# A nanobody against a bacterial DUF86 domain-containing protein

How does a binder grip a surface that is both charged and greasy? The site on this bacterial DUF86 domain-containing protein is mostly helical, with glutamates, aspartates and basic residues interspersed among leucines, isoleucines and a tryptophan. Covering hydrocarbon is generally favorable, but stripping water from a charge is costly unless a partner compensates.

The target sequence: MLPEDKDAGFLWDIREASLDIIEFTSGRTFNEFESNKMVRFAVERQILVIGEAAKGISSALKVKTPGIPWGAIIAQRNILAHEYGEILVERVWRVAKDNIPELLKQIEPFIPDMPE

The starting nanobody: QVQLQESGGGLVMTGGSLRLSCAVSGRITARLIVAWFRQAPGKEREFVSGMLWRVDITYSADSVKDRFTISRDKTKNTVYLQMNSLKPEDTAVYYCAATNKPVRVGSLTAEKMDYWGQGTQVTVSS

A model of the two together, with the target as the first chain:
Amino acid sequence: MLPEDKDAGFLWDIREASLDIIEFTSGRTFNEFESNKMVRFAVERQILVIGEAAKGISSALKVKTPGIPWGAIIAQRNILAHEYGEILVERVWRVAKDNIPELLKQIEPFIPDMPE
Amino acid sequence: QVQLQESGGGLVMTGGSLRLSCAVSGRITARLIVAWFRQAPGKEREFVSGMLWRVDITYSADSVKDRFTISRDKTKNTVYLQMNSLKPEDTAVYYCAATNKPVRVGSLTAEKMDYWGQGTQVTVSS
């Protein structure tokens, strides 16, 4: 099995996690997000999923997608490893509201159809 | 669980413009895809344009991508199809459709849609 044979699964993982984050944060203010630990943990979990899936994307696909900032996508999960308290909540919120919708737009053309 | 109601169809001259509306109600999630299809007399339903509900990810069929634009009103649960530079071959019943299936906006077919509106007639005359 070539590394790129797993890219489809990783792309779908990124898509689904991104949509989860968008759903969890839709219609909420930062203050509502800050005060809701369950929502924050759910968003943090999905940021981890995205980072792990992005690490799994093959070099072949990364070469074919130079417009997608794979390194930055992977690095977004590092917020969870290095930040604490109120700083973490603000950074997670910015990732969810600013970066995740853009990520989804960037990967959409490269996601293969799901067999059914 | 999702209901769709089209409006805005009518008679328009070649070269004219028309905006179709699709009111969406029911259970709307970030995964909902809304799309326009059309069916000309004697033909099968064909994909026109679609979008992912909460994200500005859109796709339009090559035959219309220069002339038709899909959009959403963020304050209403309404999707629009702006049709410019209309041609007689655009004459058809236009349907709003939606799905929660895990499909790409760029790969929509009628068989993948879970919900359909009643359709609205667009007639383009010379």

Residues are numbered sequentially along each chain, not by an antibody scheme. All structures and binding changes here are computed predictions rather than laboratory observations. Each mutant carries replacements in the binder and is compared with the baseline, the best design so far.

## I33P and I57V

The thing to know about I33P with I57V is that the pair is predicted to weaken binding greatly. In the baseline, CDR1's Ile33 grazes target Arg15, while CDR2's Ile57 rests on target Leu104, Lys105 and Glu108. The mutant has no reliable pose. Proline may distort the backbone, or valine may fall short of its partners.

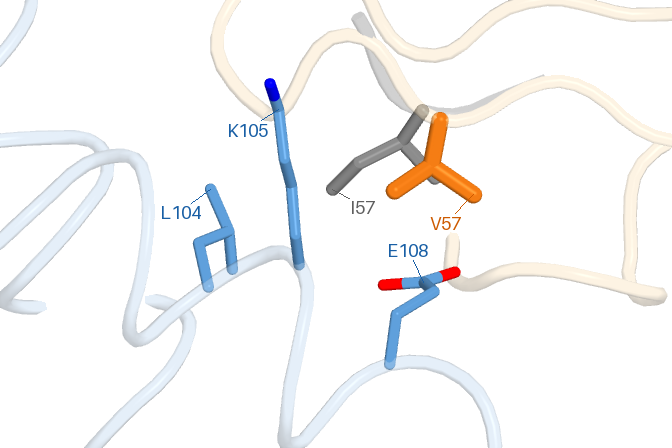
I57V, overlaid on the earlier design's pose near target Leu104, Lys105 and Glu108, with the old side chain gray, the new one orange and target residues blue. The close-ups each come from a single predicted structure, whose polar contacts are dashed; the discussion ignores those that don't recur across predictions.

## R31S

As long as R31S is included, the binder is expected to underperform the baseline. Arg31 in CDR1 forms salt bridges with target Glu16 and Asp20, hydrogen-bonds to the Glu16 backbone and lies against Leu19. Serine only brushes Leu19, apparently lacking the reach and charge for this acidic patch.

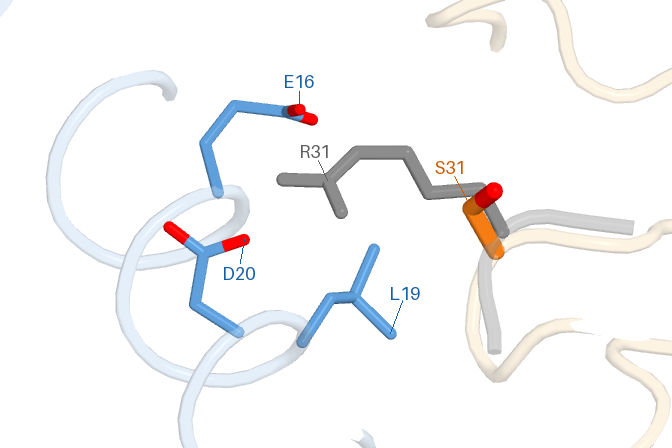
R31S beside target Glu16, Leu19 and Asp20.

## I57E

Annotation for I57E: strongly affinity-reducing, by prediction. Isoleucine's packing against target Leu104, Lys105 and Glu108 gives way to an uncertain pose. Although Lys105 offers a positive charge, glutamate probably fares poorly against a leucine and next to another acid.

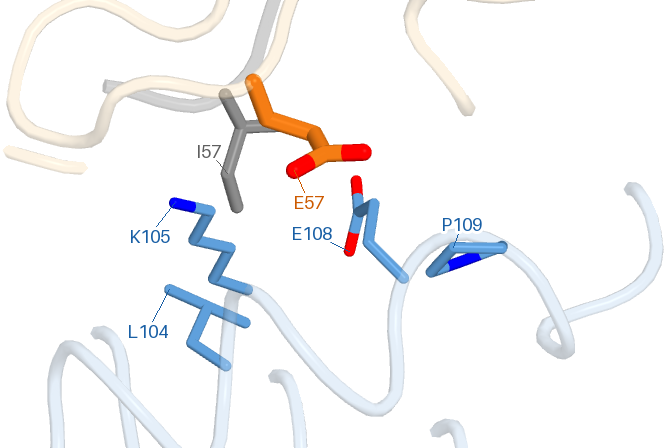
I57E near target Leu104, Lys105, Glu108 and Pro109.

## R54M and G106R

R54M with G106R strengthens the modelled interaction, and this mutant becomes the baseline. In CDR2, Arg54 contacts target Ile22 and Ser26 and pairs with Glu23; methionine gives up the salt bridge and packs on Ile22. In CDR3, Gly106 has no steady partner, and arginine just reaches target Pro109. Binder Ala30 also gains contact with target Leu19. Better nonpolar packing may contribute, but neither replacement can be credited alone.

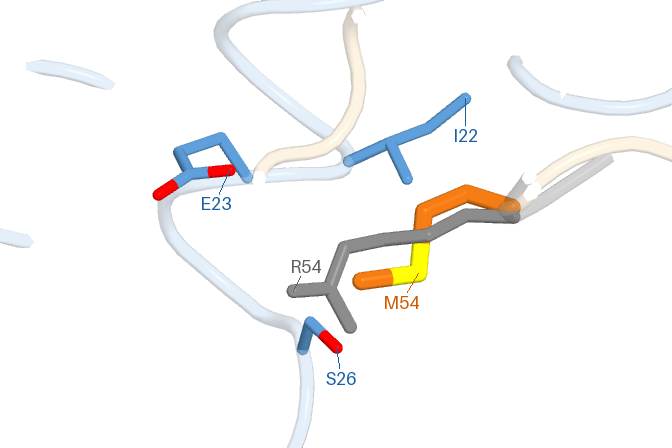
R54M beside target Ile22, Glu23 and Ser26.

## T29N and I57K

With T29N and I57K included, the binder is predicted to fall far behind the baseline. Thr29 in CDR1 only skims target Glu23, whereas Ile57 sits against target Leu104, Lys105 and Glu108. No dependable pose emerges. A charge at position 57 is again the likelier cause, though T29N may contribute.

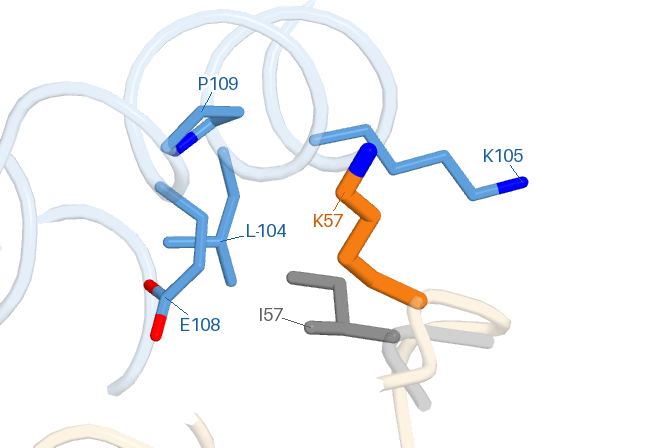
I57K near target Leu104, Lys105, Glu108 and Pro109.

## A30L

Annotation for A30L: a large computed loss of affinity. Ala30 nestles against target Leu19, Ile22 and Glu23, and its backbone hydrogen-bonds to Glu23. With leucine, the model cannot place the binder confidently. Hydrophobic neighbors do not guarantee spare room, and alanine probably fills this space already.

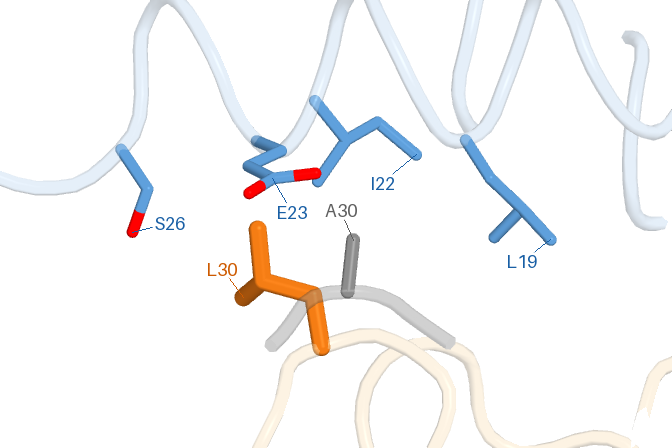
A30L among target Leu19, Ile22, Glu23 and Ser26.

## A30R and R104H

The thing to know about A30R with R104H is that predicted binding drops sharply. Arg30 forms salt bridges with target Glu16 and Asp20 but loses alanine's Ile22 contact and backbone bond to Glu23. Meanwhile, binder Arg31 loses its links to Asp20, Leu19 and the Glu16 backbone, so the new arginine seems to displace its neighbor. In CDR3, His104 retains arginine's contacts with target Trp12, Ile111 and Pro112, but not its salt bridge to Asp113.

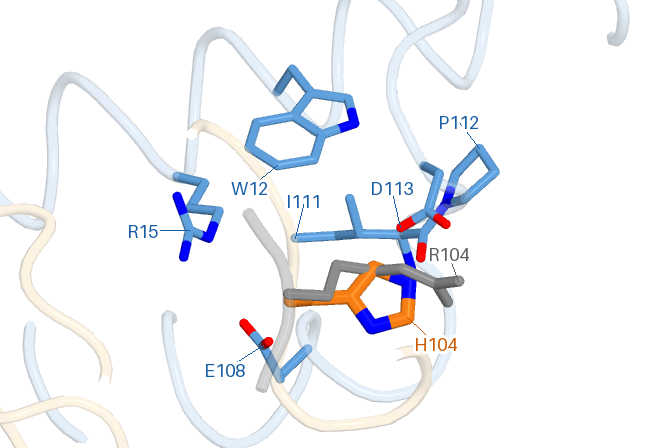
R104H near target Trp12, Ile111, Pro112 and Asp113.

## R31Y and I57E

As long as R31Y and I57E are included, the binder is expected to trail the baseline badly. The pair removes the cation serving target Glu16 and Asp20 and the hydrocarbon covering target Leu104, leaving no trustworthy pose. I57E alone has a similar effect, so this reveals little about tyrosine.

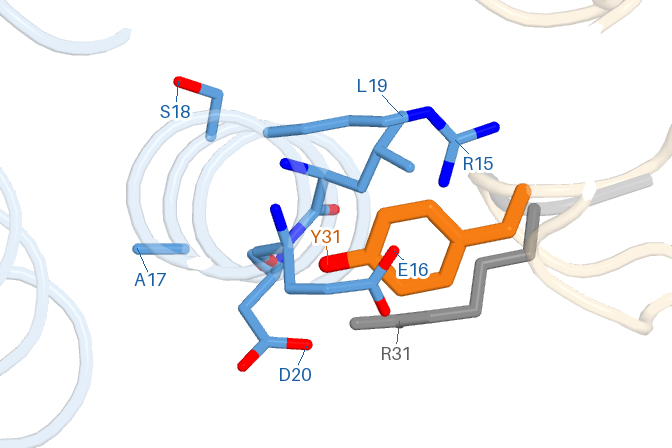
R31Y, overlaid on the earlier design's pose, near target Glu16, Leu19 and Asp20.

## V105T

Annotation for V105T: affinity-reducing in the model. Threonine resembles valine in shape but swaps a methyl for a hydroxyl. At this CDR3 position both only graze target Glu108, so the contacts do not explain the loss.

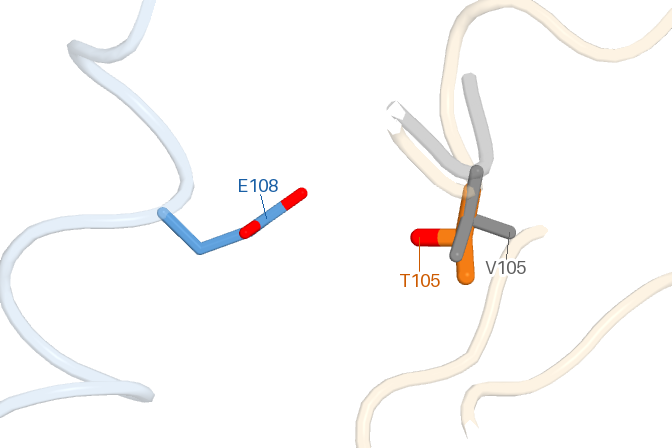
V105T beside target Glu108.

## L52W and I57Y

L52W with I57Y weakens the predicted interaction. In CDR2, Leu52 lightly touches target Leu19 and Leu104, while tryptophan packs on Leu104 and Glu108. Tyr57, however, keeps only Glu108 of isoleucine's partners, and binder Ala30 loses target Leu19. The added aromatic bulk may shift the binder out of its fit.

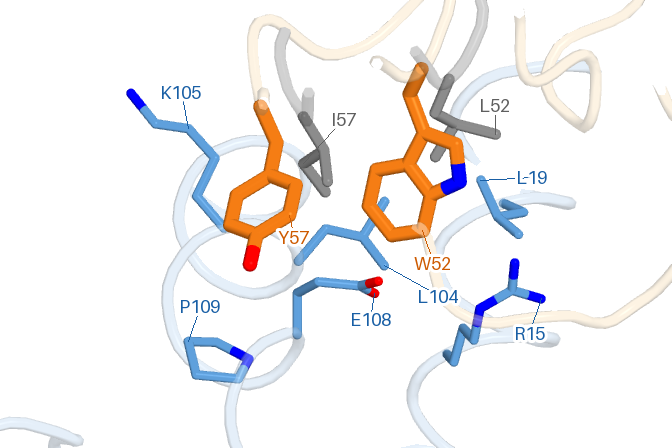
L52W and I57Y near target Leu19, Leu104, Lys105 and Glu108.

## I33T and L52G

With I33T and L52G included, the binder is computed to do far worse than the baseline. Ile33 only brushes target Arg15, and Leu52 target Leu19 and Leu104, yet the mutant has no convincing pose. Such light contacts hardly explain this; the original side chains may support the binder's own loops.

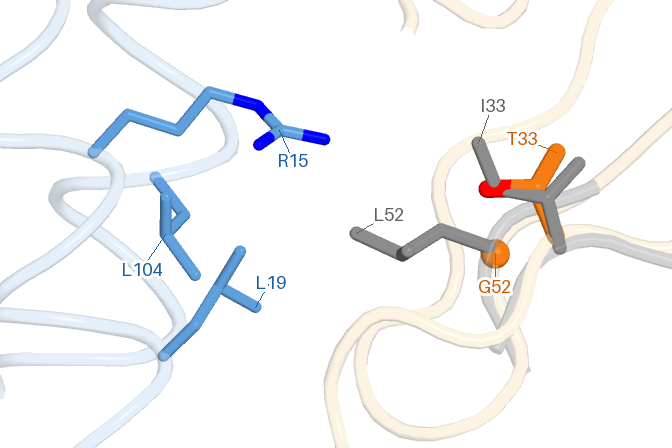
I33T and L52G near target Arg15, Leu19 and Leu104.

## R104L

Annotation for R104L: predicted to enhance affinity, making this the new baseline. Binder Arg104 lies against target Trp12, Ile111 and Pro112, with a salt bridge to Asp113 and a hydrogen bond to the Ile111 backbone. Leucine drops those polar links and packs on Trp12, Arg15 and Ile111, while binder Val55 loses contact with target Leu104. Covering this largely nonpolar patch without having to dehydrate a charge plausibly outweighs the losses.

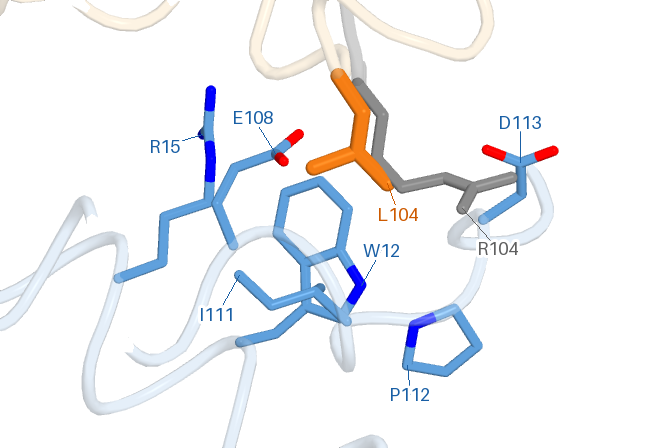
R104L among target Trp12, Arg15, Ile111 and Asp113.

## T29K and D56G

The thing to know about T29K with D56G is that predicted binding hardly moves, so the baseline stays. Lys29 skims target Glu23 just as threonine does, and Gly56 in CDR2 gives up aspartate's faint contact with target Lys105. Binder Leu52 gains packing on target Leu19, while binder Arg31 loses its bond to the Glu16 backbone and nears the like-charged Arg15. These shifts may offset each other.

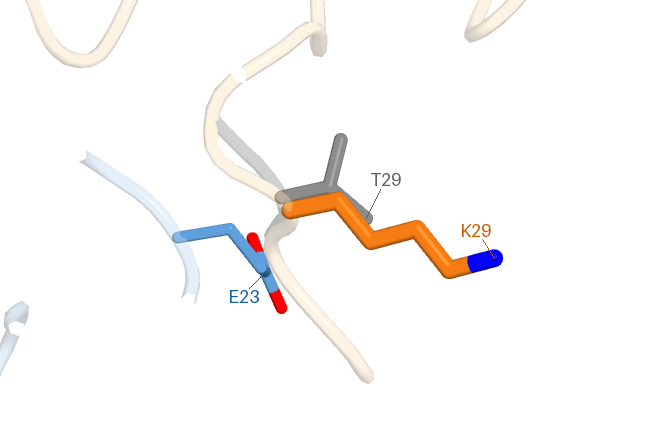
T29K beside target Glu23.

## L104D

As long as L104D is included, the binder is expected to lag far behind the baseline. Leucine's packing on target Trp12, Arg15 and Ile111 is replaced by an unresolved pose. Despite the nearby Arg15, a short carboxylate probably suits neither the hydrophobic patch nor the surrounding Glu108 and Asp113.

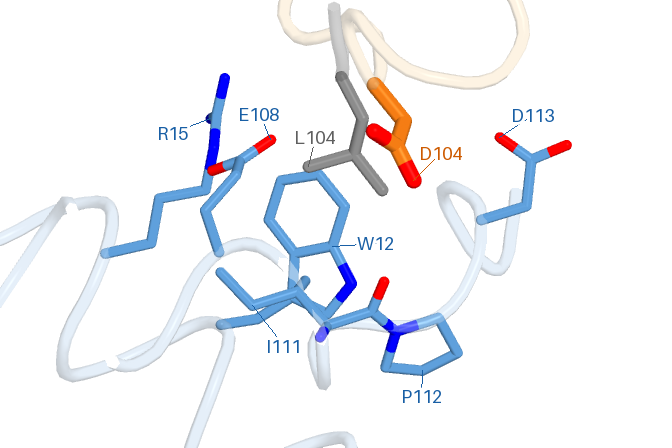
L104D near target Trp12, Arg15, Glu108, Ile111 and Asp113.

## R106H and K112R

Annotation for R106H with K112R: affinity-neutral by prediction, and not carried forward. In the current baseline, Arg106 hydrogen-bonds to the backbone of target Glu108, Pro109 and Ile111 and forms a salt bridge with Glu108. Histidine keeps the backbone bonds to Glu108 and Ile111 but loses the bridge. Arg112 in CDR3 pairs with target Asp113, where lysine has no steady contact. This and small gains elsewhere may compensate.

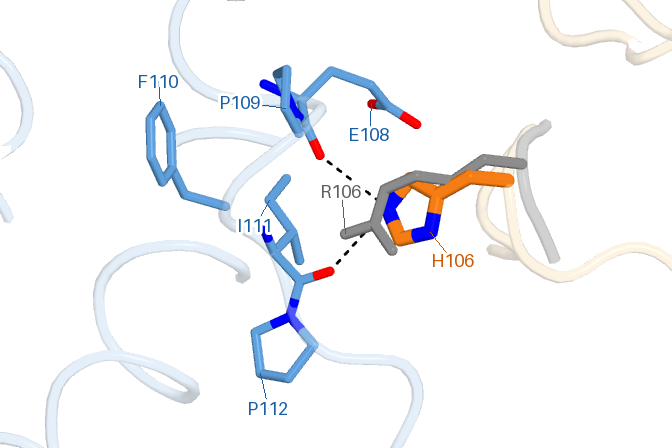
R106H along target Glu108, Pro109 and Ile111.

## V55Y and R106V

V55Y with R106V greatly weakens the modelled interaction. Val55 in CDR2 rests on target Lys105, and Arg106 engages the target backbone from Glu108 to Ile111; the mutant cannot be positioned reliably. Valine's side chain cannot donate hydrogen bonds, and tyrosine may crowd its site, so either could be responsible.

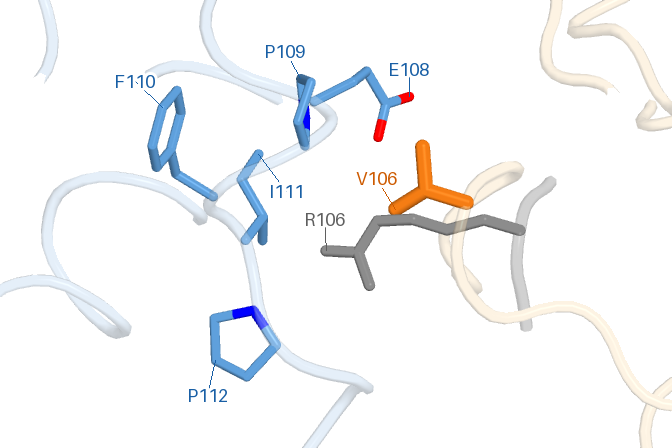
R106V near target Glu108, Pro109 and Ile111.

## V103Y and M113A

With V103Y and M113A included, the binder is predicted to outbind the baseline, and both CDR3 replacements are carried forward. Tyr103 keeps valine's backbone hydrogen bond to target Arg15, and neither Met113 nor Ala113 steadily touches the target. The contacts leave the gain unexplained, though a change in loop shape is possible.

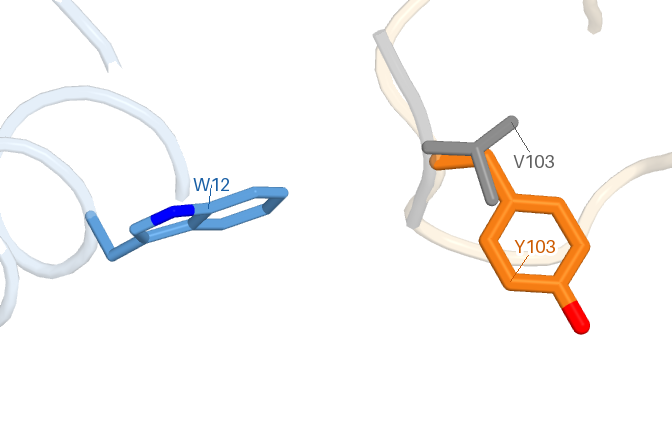
V103Y near target Trp12.

## A30I and S107G

Annotation for A30I with S107G: a computed loss of affinity. Ile30 still contacts target Leu19, Ile22 and Glu23 but lacks alanine's backbone hydrogen bond. Binder Met54 and Val55 also lose their packing, as though extra bulk lifts them away. In CDR3, Gly107 forfeits serine's hydrogen bond to target Asp113, another possible cost.

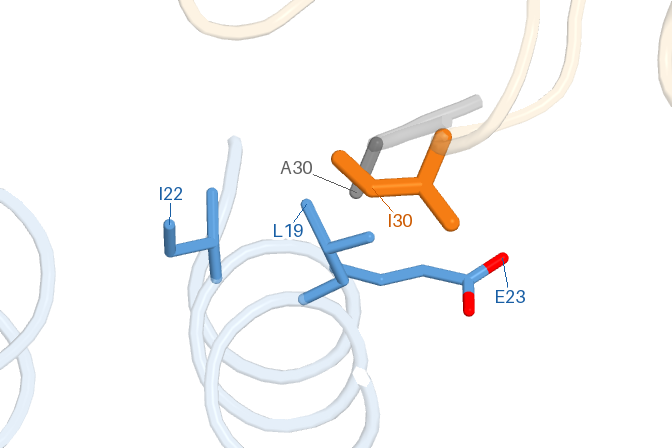
A30I against target Leu19, Ile22 and Glu23.

## What this target wants from a binder

The best design carries R54M, V103Y, R104L, G106R and M113A. It is predicted to bind far better than the starting nanobody, with a confidently modelled interface.

Its sequence: QVQLQESGGGLVMTGGSLRLSCAVSGRITARLIVAWFRQAPGKEREFVSGMLWMVDITYSADSVKDRFTISRDKTKNTVYLQMNSLKPEDTAVYYCAATNKPYLVRSLTAEKADYWGQGTQVTVSS

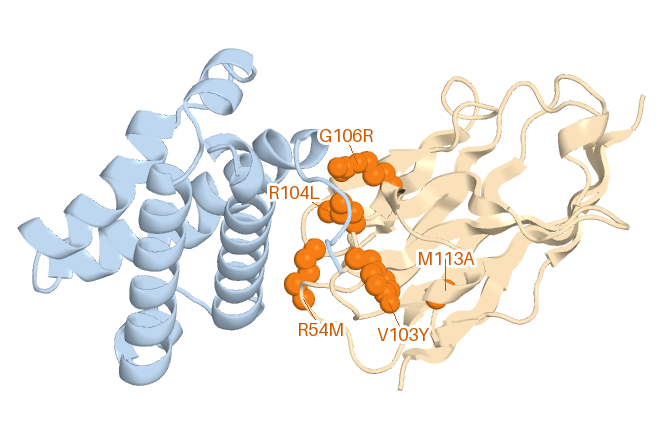
The final complex, with the target pale blue, the binder pale orange and side chains that differ from the start as orange spheres.

In CDR1, the predictions favor a small residue, Ala30, against target Leu19, Ile22 and Glu23, beside a long cation, Arg31, for target Glu16 and Asp20. In CDR2, they favor aliphatic packing, with Ile57 on target Leu104, Lys105 and Glu108. Met54 covers target Ile22 and Ser26, and Val55 meets target Lys105, though neither is tested alone.

In CDR3, the clearest preference is leucine at binder position 104, against target Trp12, Arg15 and Ile111. Position 106 appears to suit a hydrogen-bond donor for the target backbone at Glu108 and Ile111. Ser107 bonds to target Asp113, and the backbone of Tyr103 to target Arg15.

The predictions discourage bulk at binder position 30, charge at 57, an acid at 104, serine at 31 and threonine at 105, as well as changing Ile33 and Leu52 together to smaller residues. Even on this acidic surface, they favor salt bridges selectively: Arg31 is worth keeping, while at binder position 104 hydrophobic packing does better.